# Minibinder variants against a Butyricimonas DUF6266 family protein

The target was a DUF6266 family protein from Butyricimonas.

Target sequence: MAEIDSDFVQTLSGKIGGVSVVERYGKKFARLLPGTYHDAQSEEQLQQRGKLKAVTVLYQRMKDSPIRRIWRVAAIGLPMSGYNLFLKRNIHAFRGDGFVADYSQLHFSEGVRQQAENLNLETMSDGNFTLHWTCNPDTASSSHTDQLLIILIEEKTSFLPLYIATTVCRADENYTFRLPAGVSLPSHLYCFFSNENFYQFSNDKHFQL

Starting binder: QEDERSEAKQEAYELFADFFNRFLRSGSSGNDEFLDRFFDFMSAFFRGNNIDDDELMEMMLRILE

Structure prediction before any mutation:
Amino acid sequence: MAEIDSDFVQTLSGKIGGVSVVERYGKKFARLLPGTYHDAQSEEQLQQRGKLKAVTVLYQRMKDSPIRRIWRVAAIGLPMSGYNLFLKRNIHAFRGDGFVADYSQLHFSEGVRQQAENLNLETMSDGNFTLHWTCNPDTASSSHTDQLLIILIEEKTSFLPLYIATTVCRADENYTFRLPAGVSLPSHLYCFFSNENFYQFSNDKHFQL
Amino acid sequence: QEDERSEAKQEAYELFADFFNRFLRSGSSGNDEFLDRFFDFMSAFFRGNNIDDDELMEMMLRILE
Repeated sequence: MAEIDSDFVQTLSGKIGGVSVVERYGKKFARLLPGTYHDAQSEEQLQQRGKLKAVTVLYQRMKDSPIRRIWRVAAIGLPMSGYNLFLKRNIHAFRGDGFVADYSQLHFSEGVRQQAENLNLETMSDGNFTLHWTCNPDTASSSHTDQLLIILIEEKTSFLPLYIATTVCRADENYTFRLPAGVSLPSHLYCFFSNENFYQFSNDKHFQL
Repeated sequence: QEDERSEAKQEAYELFADFFNRFLRSGSSGNDEFLDRFFDFMSAFFRGNNIDDDELMEMMLRILE
């Protein structure tokens, strides 16, 4: 299997305007697939299809966020698109019926920018939440001016994530907030940093609220 | 020239859809092995056809509807 896919990648490293590489690739793959052509849609097939759909719909619905840019950048140097990478990183968080099975397995950011040290969440007695962290030293992959970014998912409406571009930077070392109006618990935060110009991102960190 | 691009995109979608359906039918091993093969195909298809990220997602949405 892996050797076949490597050969396929090498075969498809052709150029625009030549013989249809897509047609040749499809024929080559068809010869190498197992010969199970008449299976009805099995329960396993329906489960995989349901997971693929759920992750794809999630990616589509986040088009008004920086998700496209985040995952395109994360895929630099890989032979896959940002969407492919997002799908690969997130499909195991879903059940076949399209609901999230494990919110800690969802990832909305991946990259080479440093995540904050000691990032943690405190639930305040007044109903507020406070994120705390330690600002990293300035390096090629970390700056005091890096912006805190948050994705919020309410379990009740799990396919309606909210993107929050904060005005908080890495040097602030804390951020106190309330849930937006109409958002109920349980909810989930995915916290990460970007540089000022939004072309490098950190891995996210998950918190259950 | 527009017609040639549109025809090429339709041909790419048809190949993608045919292969995608064969992958779903061919999954006889564990889910992780199947998914590894599927993502290797997605990567190779993306590179080999100069498909942008949103086009690939739209192909998936179209076939999964």

All structures and effects below came from computation, not experiment.

## 1. F39P/F45M/D54G

The prediction for F39P/F45M/D54G was sharply weaker binding. In helix 2, Pro39 kept Phe39's contacts with target Leu87 and Lys88, and Met45 reached target Leu12, but proline probably strained the helix. In helix 3, Gly54 gave up the salt bridge to target Arg68.

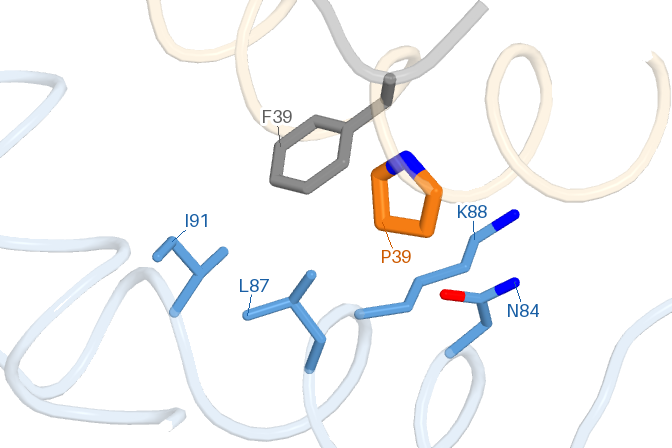
F39P near target Asn84, Leu87, Lys88 and Ile91, with the old side chain gray, the new one orange and target residues blue. Here and below, any dashes link polar atoms that lie close in one sampled model; the text counts only contacts that most of the models share.

## 2. F23S/L35E/N49D

Engineered into the running best, F23S/L35E/N49D loosened predicted binding. Ser23 in helix 1 nearly lost target Leu33, and Glu35 in helix 2 traded packing against target Ile91 for a hydrogen bond to His92. Losing two hydrophobic contacts plausibly outweighed that bond. Position 49 stayed off the interface.

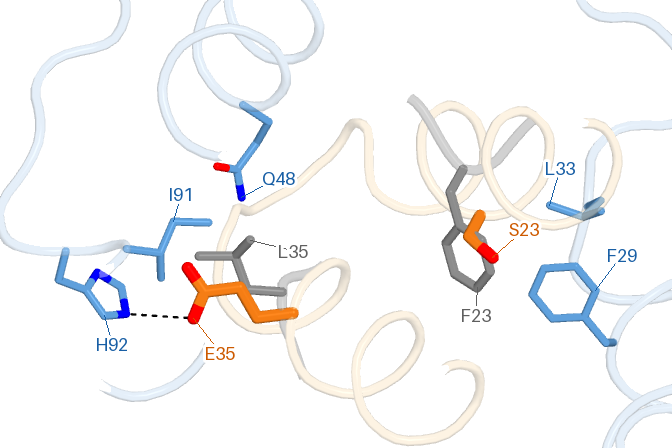
L35E and F23S near target Leu33, Ile91 and His92.

## 3. F39Q/A44W/F45W

Computed affinity after F39Q/A44W/F45W stood below that of the running best. Within helix 2, Gln39 hydrogen-bonded to target Asn84 but left Leu87, Trp44 gained target Tyr25 and Lys28, and Trp45 found no stable partner. Position 39 may prefer a nonpolar side chain.

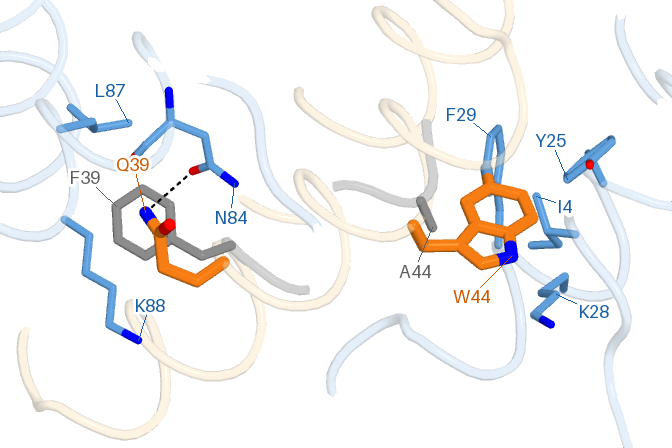
A44W and F39Q near target Tyr25, Lys28, Asn84 and Leu87.

## 4. L24M/F41R/N49D

According to the prediction, L24M/F41R/N49D made the binder much worse at holding the target. No reliable pose emerged, so the new contacts were unknown. Leu24 in helix 1 had met target Gln45 and Gln48, while Phe41 in helix 2 had rested against target Tyr25 and Phe29. Putting a charge there may have been costly.

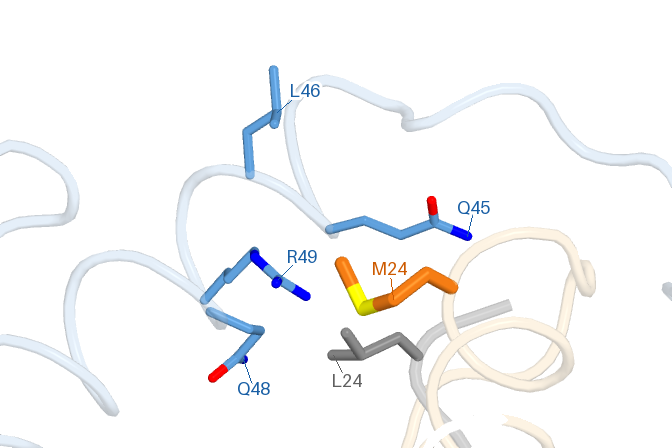
L24M laid onto the earlier design's pose, near target Gln45 and Gln48.

## 5. R37Y/M42K/M57F

With R37Y/M42K/M57F, modelled target engagement was reduced. In helix 2, Tyr37 remained peripheral and Lys42 added a hydrogen bond to target Asn84. In helix 3, Phe57 added target Thr56 and Arg68 to methionine's contacts. The binder shifted, however, and its Phe46 left target Met80 and Ser81, perhaps cancelling the gains.

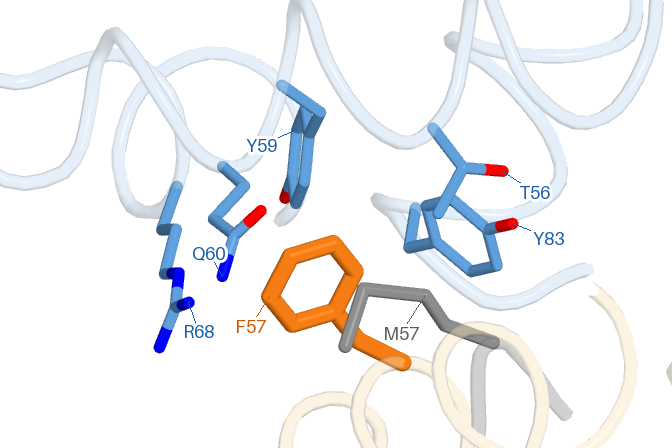
M57F among target Thr56, Tyr59, Gln60, Arg68 and Tyr83.

## 6. N21Y/F34Q/D54E

N21Y/F34Q/D54E was predicted to favor binding and became the running best. Tyr21 in helix 1 gained packing against target Tyr37, while Gln34 in helix 2 lost phenylalanine's contact with target Gln48. The longer Glu54 kept the salt bridge to target Arg68 and also packed against it. Either gain could have helped.

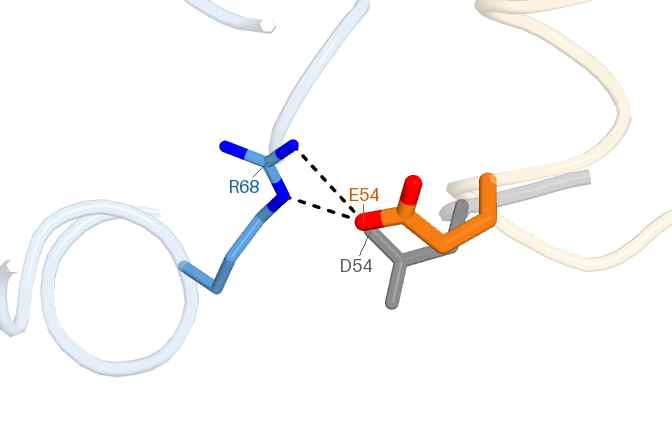
D54E beside target Arg68.

## 7. N31S/D40E/M57I

For N31S/D40E/M57I, the computed call was a steep drop in binding. Loop position 31 and helix 2 position 40 had no lasting contacts before or after. Ile57 touched target Tyr59, Gln60 and Tyr83, as methionine had. Its branched shape may have forced the accompanying shift, which separated binder Met42 from target Leu87.

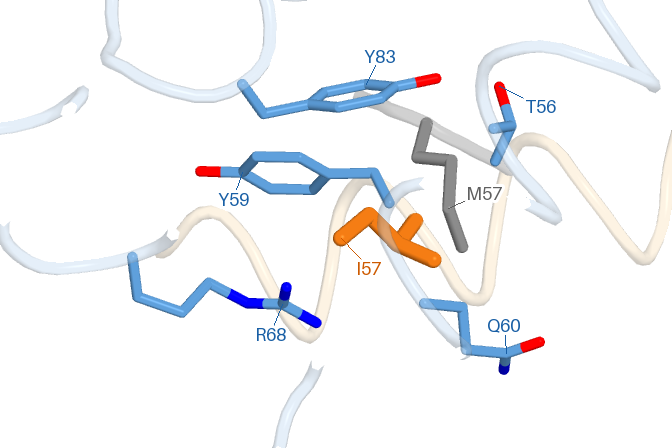
M57I among target Tyr59, Gln60 and Tyr83.

## 8. A12G/R22E/D40Q

Introducing A12G/R22E/D40Q greatly loosened predicted binding. Positions 12 and 22 in helix 1 only grazed the target in either form, and Gln40 gained target Pro79 and Met80. Binder Phe39 lost its links to target Asn84 and Ile91. Glycine may also have destabilized helix 1.

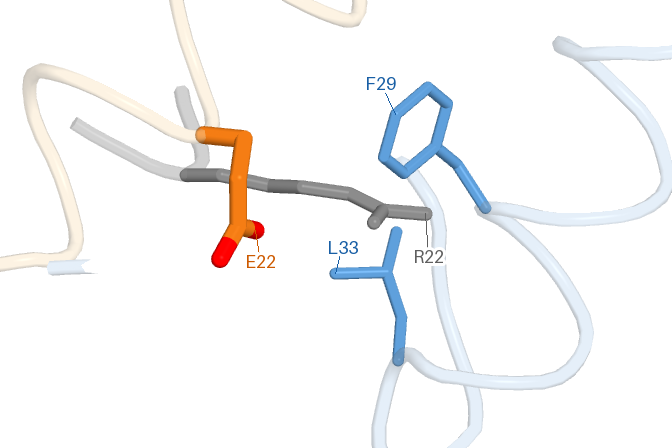
R22E near target Phe29 and Leu33.

## 9. E11Q/L15P/R25M

Expected affinity after E11Q/L15P/R25M fell below that of the running best. All three sat in helix 1, where positions 11 and 15 made little contact. Met25 could not keep arginine's salt bridge to target Asp39. That loss and a helix-breaking proline were both plausible causes.

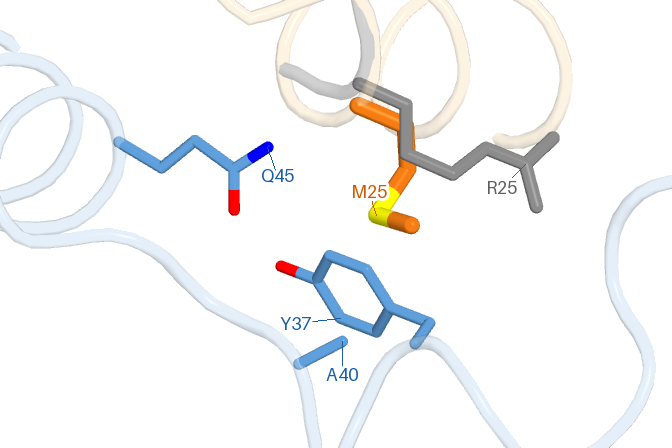
R25M near target Tyr37, Ala40 and Gln45, with the old binder laid onto the new pose.

## 10. F20L/L35S/D40Y

In the model, F20L/L35S/D40Y left the binder far worse at holding the target. Leu20 in helix 1 scarcely reached target Leu52, which phenylalanine had packed against, and Ser35 lost leucine's contact with target Gln48. Tyr40 gained target Pro79 and Met80, apparently too little to offset shrinking two hydrophobic side chains.

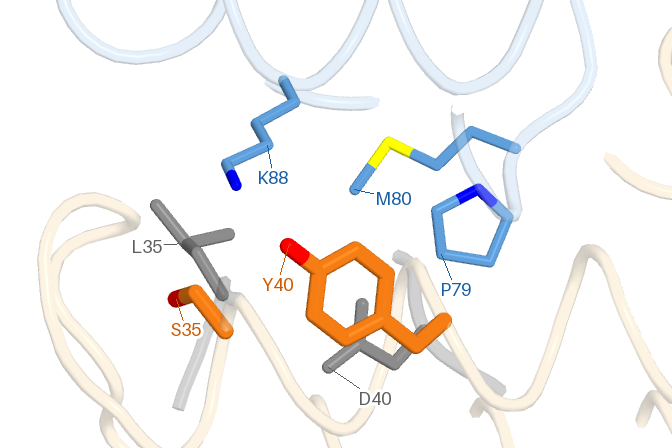
D40Y and L35S with target Pro79, Met80 and Lys88, the old binder laid onto the new pose.

## 11. D40E/F46Q/E65A

D40E/F46Q/E65A improved predicted target engagement and became the running best. In helix 2, Gln46 replaced packing against target Met80 and Ser81 with hydrogen bonds to Ser81 and Asn84, polar partners well suited to an amide. Glu40 and the terminal Ala65 made little contact. Binder Asp36 also gained a salt bridge to target Lys88.

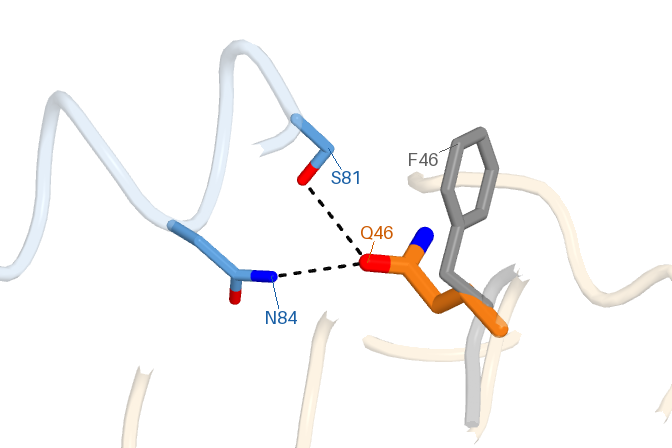
F46Q near target Ser81 and Asn84, with the old binder laid onto the new pose.

## 12. F23L/S29D/E40Q

F23L/S29D/E40Q came out as unfavorable for predicted binding. Leu23 lost phenylalanine's packing against target Gln48. In the loop, Asp29 lost serine's backbone hydrogen bond to that same residue and approached target Glu44, probably causing repulsion. Position 40 remained free of steady contacts.

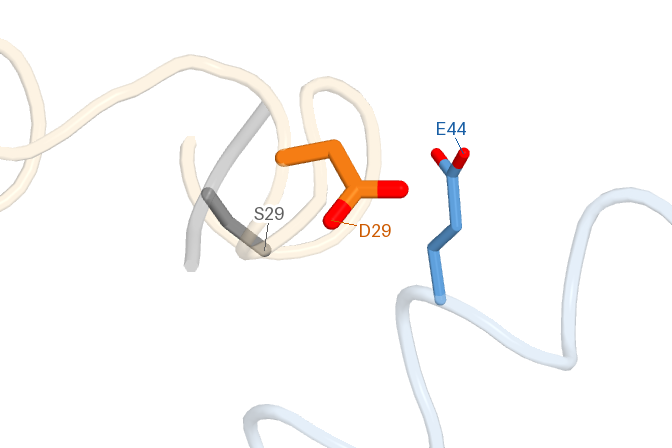
S29D near target Glu44, with the old binder laid onto the new pose.

## 13. N31S/F39I/S43A

The prediction for N31S/F39I/S43A was stronger binding, making it the running best. Ile39 kept target Lys88 and exchanged Leu87 for Met80. Ala43, one helical turn along, traded a hydrogen bond to target Asn84 for packing against Met80, which plausibly suited both nonpolar side chains. Ser31 made no steady contact.

With N31S and D40E now both accepted, M57I became the likeliest cause of variant 7's drop, though the backgrounds differed.

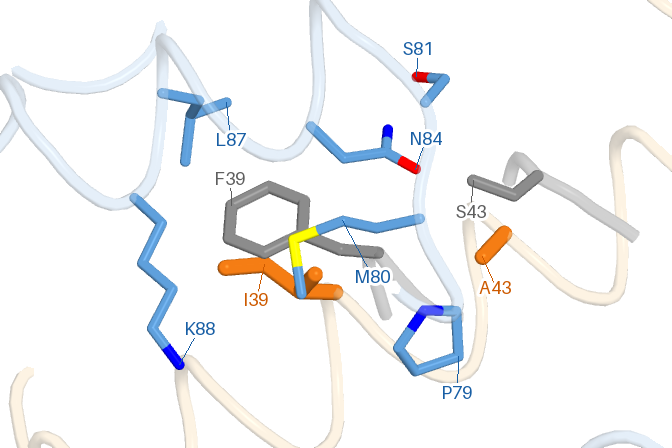
F39I and S43A near target Met80, Asn84, Leu87 and Lys88.

## 14. E40D/I63L/L64M

Built into the running best, E40D/I63L/L64M weakened computed binding. Asp40 gained a salt bridge to target Lys88. At the end of helix 3, Leu63 kept the backbone hydrogen bond to target Arg49, while Met64 lost its packing there. The shift also broke binder Arg25's salt bridge to target Asp39, which may have mattered more.

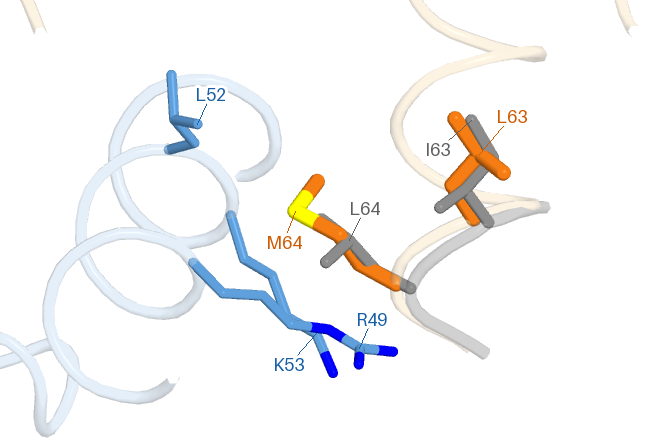
L64M and I63L near target Arg49, Leu52 and Lys53, with the old binder laid onto the new pose.

## 15. I39T/M57L/I63E

Predicted affinity after I39T/M57L/I63E stood below that of the running best. The smaller, more polar Thr39 only brushed target Met80 and Lys88, a likely cost. Leu57 exchanged target Thr56 for Gln60. Glu63 retained the bond to target Arg49, as a backbone interaction allows.

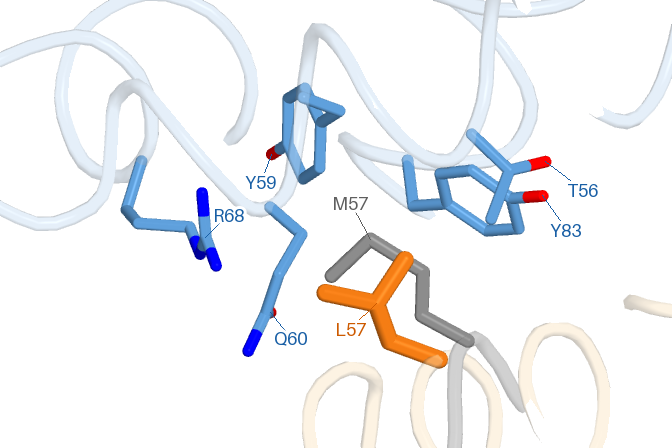
M57L among target Thr56, Tyr59, Gln60 and Tyr83.

## 16. L15F/F19Y/F45Y

By the prediction, L15F/F19Y/F45Y made the binder worse at holding the target. In helix 1, Phe15 gained target Val22 and Phe29, but Tyr19 lost target Gly26 and Phe29, perhaps because its hydroxyl suited that nonpolar patch poorly. Position 45 still made no stable contact.

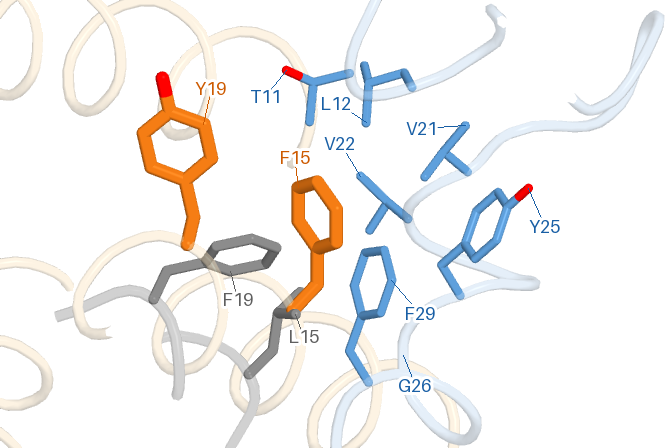
L15F and F19Y near target Val22, Gly26 and Phe29.

## 17. E40H/R47E/L64G

With E40H/R47E/L64G, modelled engagement was comparable to the running best, which was retained. His40 gained target Pro79, and position 47 in helix 2 stayed peripheral. Gly64 surrendered most of leucine's packing against target Arg49, Leu52 and Lys53. New contacts from binder Phe20 and Ala65 to target Arg49 may have compensated.

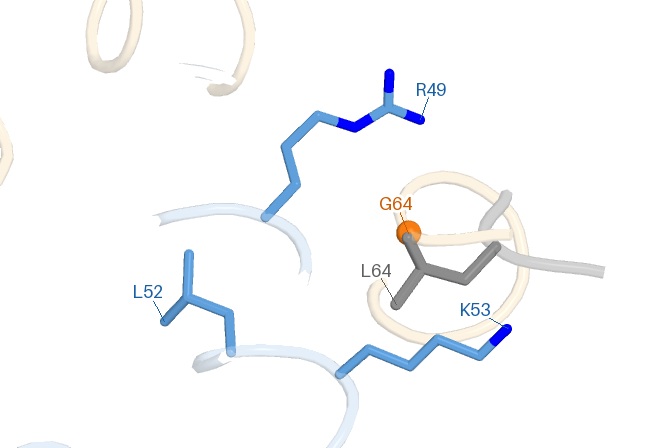
L64G near target Arg49, Leu52 and Lys53.

## What the predictions favored

The best design was variant 13, carrying N21Y/N31S/F34Q/F39I/D40E/S43A/F46Q/D54E/E65A. It had a confidently modelled interface and was predicted to bind far better than the start.

Final binder: QEDERSEAKQEAYELFADFFYRFLRSGSSGSDEQLDRFIEFMAAFQRGNNIDDEELMEMMLRILA

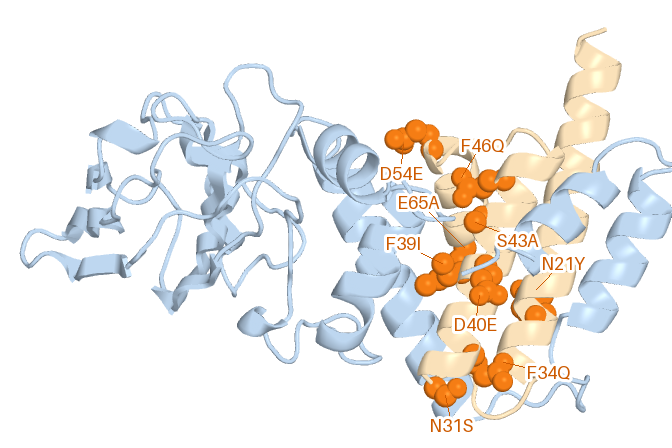
The final complex, with the target pale blue, the binder pale orange and side chains differing from the start as orange spheres.

Because mutations came in threes, individual preferences remained inferences. The predictions favored phenylalanines at binder positions 19, 20 and 23, against target Phe29, Leu52 and Gln48 respectively. They also favored nonpolar Leu35 against target Ile91, Ile39 and Ala43 against target Met80, and unbranched Met57 against target Thr56, Tyr59 and Tyr83.

The favored polar contacts paired binder Arg25 with target Asp39, binder Asp36 with target Lys88, binder Glu54 with target Arg68, and binder Gln46 with target Ser81 and Asn84. Binder Asp53, never varied, hydrogen-bonded to target Ser81 and Tyr83.

The predictions argued against proline or glycine within the helices, except for glycine at the very end, and against smaller or polar replacements at binder positions 20, 23 and 35. Polar residues at binder position 39 and an acid near target Glu44 were also disfavored.